# Shaping a nanobody against SdhE

The target is the FAD assembly factor SdhE from Thorsellia: MTTHTNDNPLTPDQRARVKWACRRGMKELDLALMPFFDYEYDDLSYDEQVDFIRLLEHPDPDLFNWLMNKGLPQDEALQATIELIQNKNKQRGAVPYA

The starting binder is a 125-residue nanobody: EVQLLESGGGLVQPGGSLRLSCAASGRNASKYAIGWFRQAPGKGREFVATINYDGSSTYYGDSVKGRFTISRDNSKNTAYLQMNSLRAEDTAVYYCAADVVGIGLSGNPEDYDYWGQGTQVTVSS

Computed backbone of the complex, before any changes:
């Protein structure tokens, strides 16, 4: 398995960079993003994983507003990613996160 | 798979300008950070500039800050490097590269997953 094909999983270092970016230091965001990463991220399609990474680039106020249904990102892929996070978090319920 | 193709290199006089293009194609090509690196003969690869996927953030190497501008047009899947006030020490092969993760814009070539084949820029001394 090589690290340079579109369908290869992220390397452990790349995955760790994504995991680190999930920790925002704001309780509401940490509760939404960190369990989603721990329980759901590895089972996402590659395209869904890429879209999640792009979502994490946005500032905390944007993420908070979108995840709390106080607006939508203009990008349709980011809208779908917000809905995916919300749906998975609702289905899973409250869990401990690392 | 993402494919990157640089163009726009050439011969230019000191003080002149060039604009390089990096045409990206393939799955998710518009969703990655694009960086420019350069390599002069006998030297290692030097970071030049990087831009995140939607163009909202940029980061420049110290040797080019204030002279070079990175931009992108996602309707064309193309990133650009506008190089002004060129100097002899800017002579190099310029490579564009894509970073799948892209968070926190990196100047480290080891963080870039896809690379173009390079375009030569020569500034006459």
């Amino acid at each position: 398995m090589t690290t340079h094909t579109n369908d290869n999983p992220l390397t452990p270092d790349q995955r760790a960079r994504v995991k680190w970016a999930c920790r925002r230091g704001m309780k509401e965001l940490d509760l939404a993003l960190m369990p989603f990463f721990d329980y759901e991220y590895d089972d996402l399609s590659y395209d869904e994983q890429v879209d999640f990474i792009r979502l994490l680039e946005h500032p905390d106020p944007d993420l908070f507003n979108w995840l709390m249904n106080k607006g939508l990102p203009q990008d349709e892929a980011l809208q779908a990613t917000i809905e995916l996070i919300q749906n998975k978090n609702k289905q899973r319920g409250a869990v401990p996160y690392a | 798979e993402v494919q990157l193709l640089e163009s726009g290199g050439g011969l230019v006089q000191p003080g002149g300008s060039l604009r390089l293009s990096c045409a990206a194609s393939g799955r998710n090509a518009s969703k990655y950070a694009i960086g420019w690196f350069r390599q002069a003969p006998g030297k290692g690869r030097e970071f030049v500039a990087t831009i995140n996927y939607d163009g909202s953030s940029t980061y420049y190497g110290d040797s080019v800050k204030g002279r070079f501008t990175i931009s992108r047009d996602n309707s064309k899947n193309t990133a650009y490097l506008q190089m002004n006030s060129l100097r002899a020490e800017d002579t190099a092969v310029y490579y564009c590269a894509a970073d799948v993760v892209g968070i926190g814009l990196s100047g480290n070539p080891e963080d870039y997953d896809y690379w173009g084949q390079g375009t030569q820029v020569t500034v006459s001394s």

The site is largely helical. Target V18, A21, V50, I53 and L56 offer nonpolar surface among the charged R17, D47, D51, R54 and E57, with a loop around L10 nearby. Numbering is sequential along each chain, rather than by an antibody scheme, and every edit is in the binder. Nothing here is measured: structures and binding outcomes are all predictions.

## 1. R27A, Y53Q, V101I

Binder R27 forms salt bridges with target D7 and D47, binder Y53 contacts target R54, E57 and H58, and binder V101 rests against target Q14, R17 and V18. What happens when all three change?

The variant is predicted to bind far worse than the start, which remains the running best. No reliable pose emerges, so the cause is unclear.

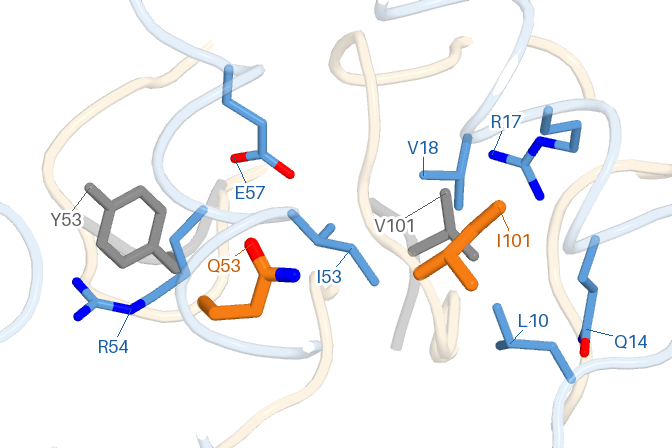
V101I and Y53Q near target V18, R54 and E57, with old side chains gray, new ones orange and target residues blue. Only one of the repeated predictions is pictured each time, with dashes for its possible hydrogen bonds; the text follows the consensus of the predictions, so the two can differ.

## 2. V100R

In CDR3, V100 makes a backbone hydrogen bond to target R54. What does arginine do here?

Predicted binding is improved, and V100R is carried forward. The arginine keeps that bond, lies against target L10 and hydrogen-bonds to target Q14 and Y46. Its length and polar tip probably reach partners that valine cannot.

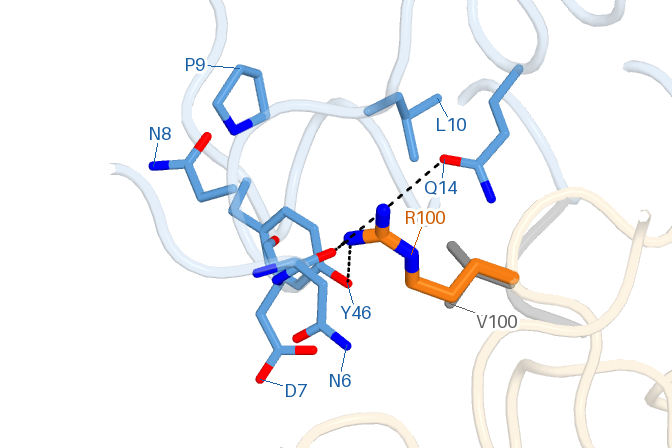
V100R beside target L10, Q14 and Y46.

## 3. N28T, D99R, R100V

Binder N28 hydrogen-bonds to target D47, and binder D99 pairs with target R17. What if both change while R100 reverts to valine?

This variant ranks far lower and cannot be placed with confidence. Losing the arginine's contacts and putting positive charge near target R17 could both contribute.

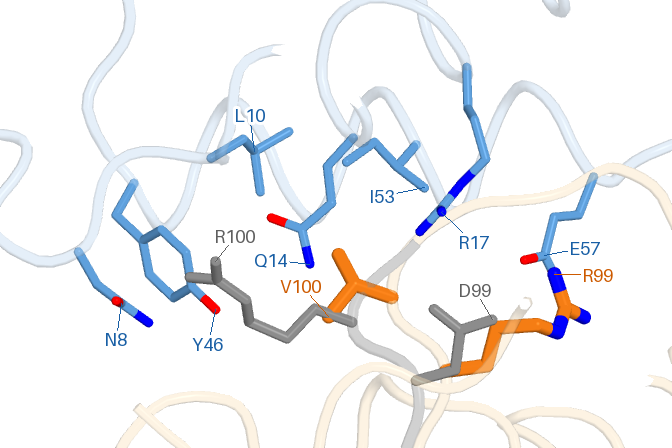
R100V and D99R near target Q14, R17 and Y46.

## 4. N28T, N52S, R100E

In CDR2, N52 hydrogen-bonds to target E57. How does serine fare there, alongside N28T and a charge reversal at binder R100?

It scores far below the running best, with no dependable pose. Glutamate cannot donate hydrogen bonds as arginine does, though the other edits may matter too.

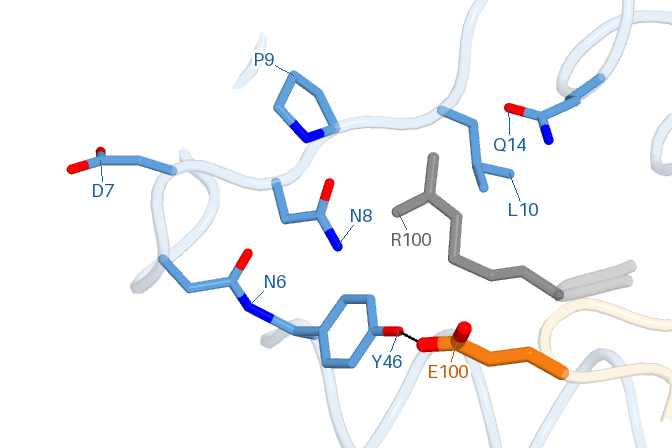
R100E beside target L10, Q14 and Y46.

## 5. R27H

Does it matter if histidine replaces CDR1's R27, the salt-bridge partner of target D47?

Predicted binding is essentially unchanged, and R27 stays. Histidine sits against target D47 and hydrogen-bonds to it, apparently a fair exchange for the charge pair.

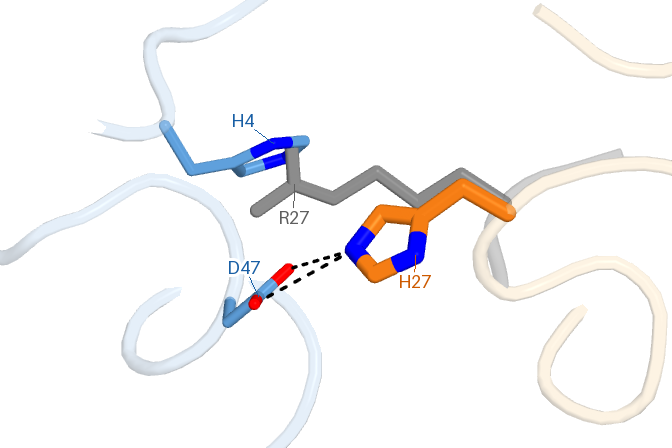
R27H with target H4 and D47.

## 6. N28L, R100S, D113Y

Binder N28 hydrogen-bonds to target D47, while binder R100 and D113 both bond to target Q14. What follows from replacing all three?

Predicted binding is sharply reduced, and the pose is uncertain. Removing several polar partners at once is a plausible cause.

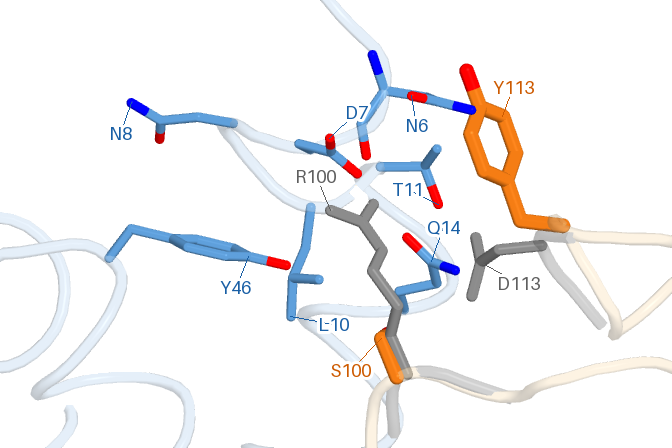
R100S and D113Y, laid onto the earlier design's pose, near target Q14 and Y46.

## 7. S57R, I103L, P109D

In CDR3, I103 nestles against target A21, I53 and L56, while binder S57 and P109 make no lasting contact. Where does this combination rank?

It ranks higher and becomes the running best. Leucine adds contacts with target V18 and E57, binder R57 grazes target E57, and binder D109 stays clear. Leucine's branching may fit the nonpolar patch better, but its contribution is not isolated.

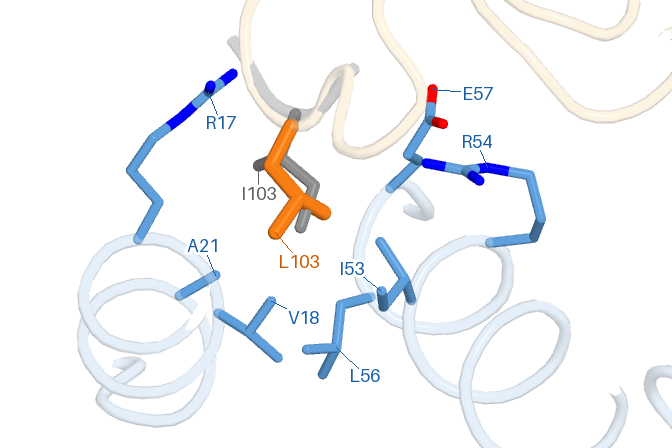
I103L among target V18, A21, I53 and L56.

## 8. N52H

Binder N52 now only brushes target E57. What about a larger histidine?

The variant is predicted to bind worse. Histidine gains a hydrogen bond and packing with target E57, so the contacts do not explain the result.

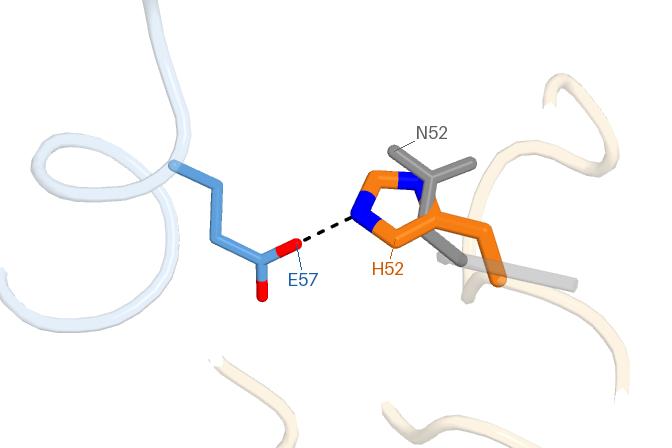
N52H beside target E57.

## 9. S106R

In CDR3, S106 has no consistent target partner. Does arginine change anything?

The variant ranks about level and is set aside. Arginine lies near the similarly charged target R17, with no evident net cost.

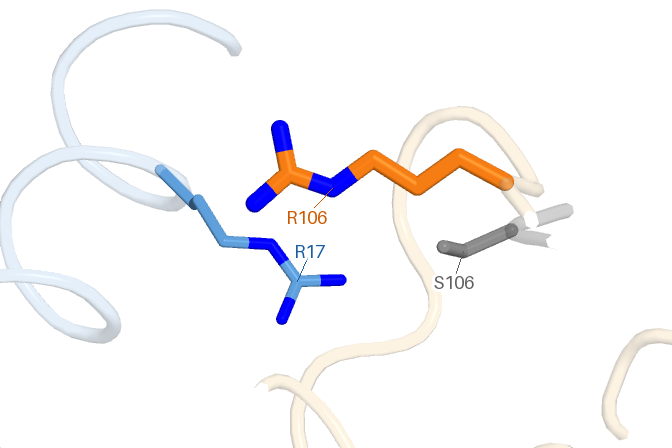
S106R beside target R17.

## 10. G102K

In CDR3, G102 lightly touches target R54, E57 and R17. What comes of putting lysine there?

Predicted binding is reduced. Lysine merely skims target E57, while the binder loses D99's salt bridge and backbone-mediated bonds from K31 and R100. The long side chain may unsettle the loop without gaining a firm partner.

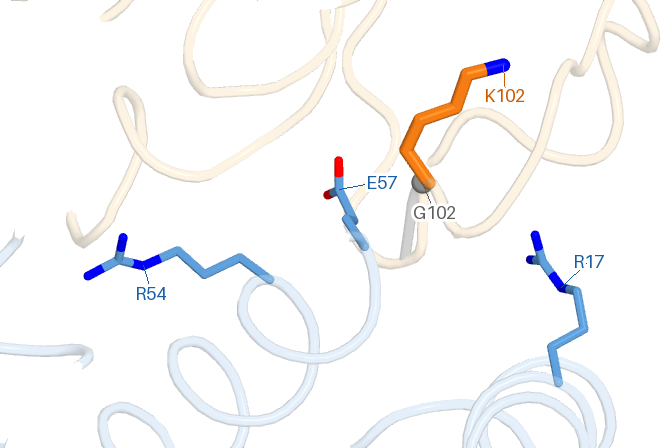
G102K near target R17, R54 and E57.

## 11. Y32F, G102N, S106R

In CDR1, Y32 hydrogen-bonds to target Y46 and leans on target V50. What if it loses its hydroxyl, binder G102 becomes asparagine and S106R returns?

This variant scores above the running best and replaces it. Binder N102 packs against and hydrogen-bonds to target E57, binder F32 retains target V50, and the framework's E1 picks up target Y46. The bonds lost with G102K disappear here too, so the new contacts may compensate. Binder R106 has no steady partner and was neutral alone, which points tentatively to the other two edits.

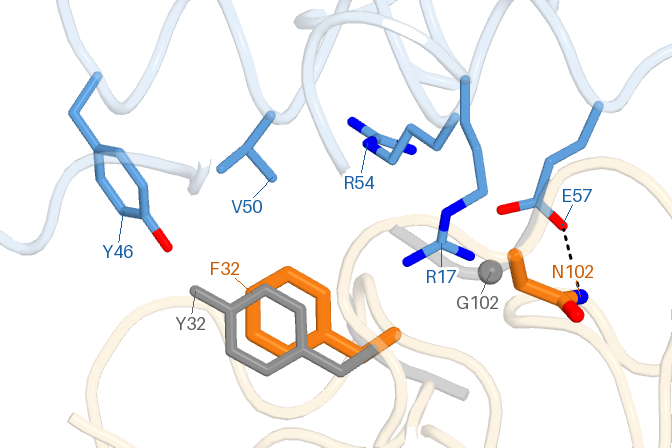
Y32F and G102N near target Y46, V50 and E57.

## 12. D54E, D111E, D113E

Binder D54 grazes target H58, binder D111 pairs with target R17, and binder D113 bonds to target Q14. What does lengthening each acid do?

The variant is predicted to bind more weakly. The pairing at binder position 111 survives, but the hydrogen bond at 113 goes, as do R100's bonds to target Q14 and Y46. Despite new salt bridges elsewhere, the extra length seems to disturb this network.

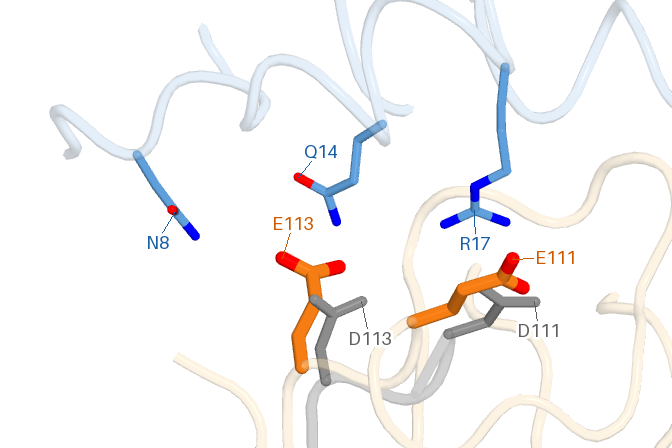
D111E and D113E near target N8, Q14 and R17.

## 13. K31R, F32H, R106P

Binder K31 pairs with target D51 and, like binder F32, touches target V50, while binder R106 has no partner. How do arginine, histidine and proline compare?

They rank far lower, and no trustworthy pose results. A more polar ring by target V50, a bulkier cation or a stiffened CDR3 might each be responsible.

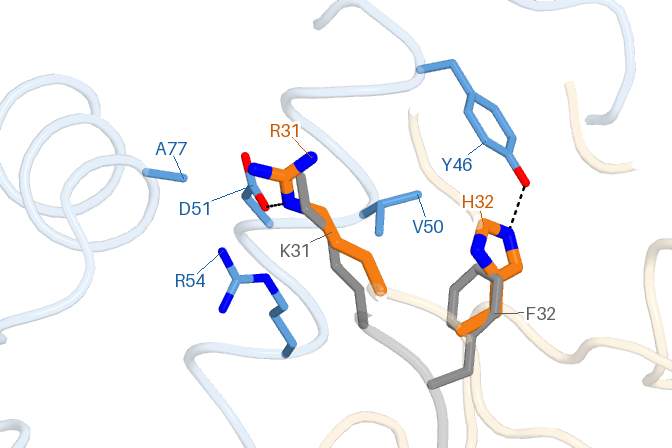
K31R and F32H near target V50, D51 and R54.

## 14. Y53W, L103I, R106S

In CDR2, Y53 hydrogen-bonds to target H58, while binder L103 covers the nonpolar patch. What if the ring grows and positions 103 and 106 revert?

The variant scores below the running best. Tryptophan reaches target L78 but lacks tyrosine's hydrogen bond. Target E57 loses packing from binder positions 53 and 103 and its bond to N102, which may outweigh its new links to binder N52 and R57.

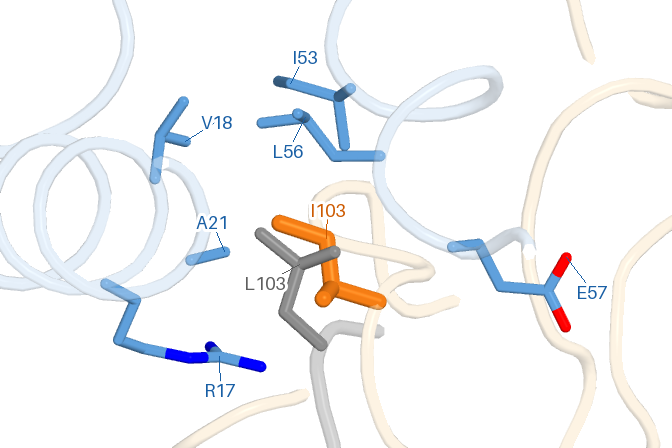
L103I among target V18, A21, I53 and E57.

## 15. N102D

Binder N102 hydrogen-bonds to target E57. How does the similarly shaped aspartate fare?

It is predicted to bind worse. A backbone bond to target R54 appears, but the bond to target E57 is gone. Swapping a donor for a negative charge beside that glutamate probably explains the drop.

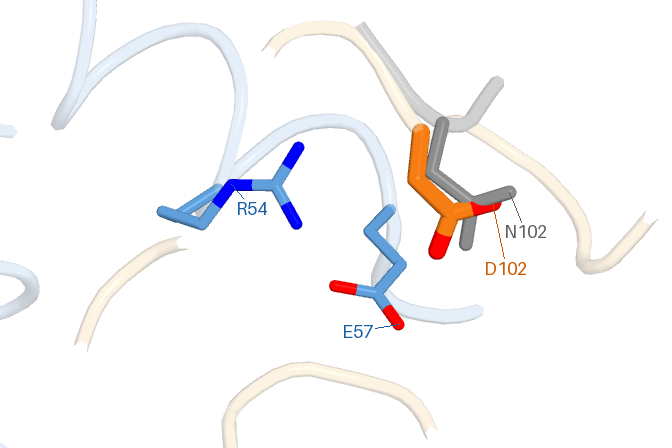
N102D with target R54 and E57.

## 16. R100V, N102G, R106S

Binder R100 engages target N8, L10, Q14 and Y46, and binder N102 holds target E57. What if both revert, along with R106?

Predicted binding is greatly reduced. Valine makes only a backbone bond to target R54, and glycine hardly meets the target. The lost side-chain contacts are the likely cause.

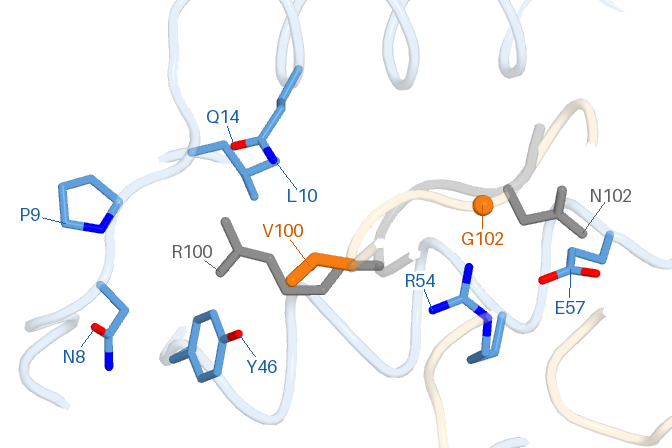
R100V and N102G near target Q14, Y46 and E57.

## 17. N102R, L103I, R106N

Binder N102 and L103 both touch target E57. What does arginine do beside that acid, with isoleucine next door and asparagine at the unpartnered position 106?

The variant ranks lower. Arginine forms no salt bridge, and isoleucine retains only target A21. As with lysine, a long side chain at 102 may fit poorly, though the edits cannot be separated.

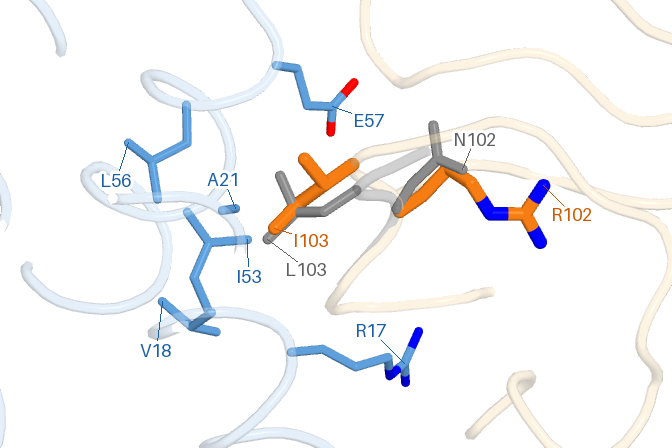
L103I and N102R near target A21, I53 and E57.

## What this target wants

The overall best is variant 11, carrying Y32F, S57R, V100R, G102N, I103L, S106R and P109D. It is predicted to bind far better than the start, with a confidently modelled interface.

Its sequence is: EVQLLESGGGLVQPGGSLRLSCAASGRNASKFAIGWFRQAPGKGREFVATINYDGSRTYYGDSVKGRFTISRDNSKNTAYLQMNSLRAEDTAVYYCAADRVNLGLRGNDEDYDYWGQGTQVTVSS

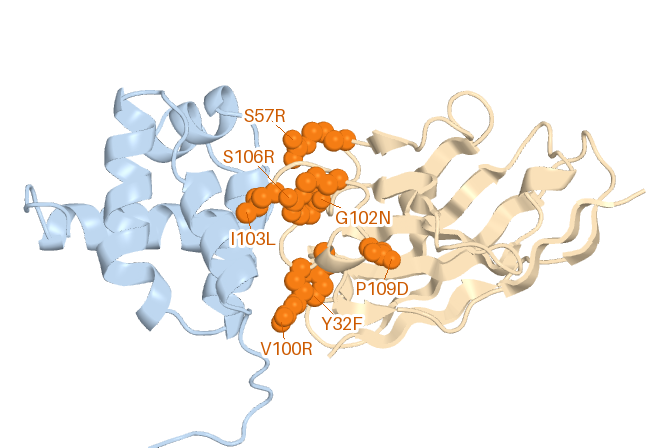
The final complex, with the target pale blue, the binder pale orange and side chains that differ from the start as orange spheres.

The predictions favor an interface centered on CDR3. Arginine at 100, the only edit to improve the ranking alone, reaches target L10, Q14 and Y46. A compact, neutral donor at 102 suits target E57, and nonpolar V101 and L103 cover the surface around target I53. Aspartates at 111 and 113 meet target R17 and Q14.

Around that core, the favored binder offers hydrogen-bond donors at 27 and 28 to target D47, lysine at 31 to target D51, phenylalanine at 32 to target V50, and tyrosine at 53 to target H58.

The predictions disfavor either charge at binder position 102, histidine at 52, and lengthening the three aspartates together. Every variant that removes R100 ranks far lower, although each also carries other edits.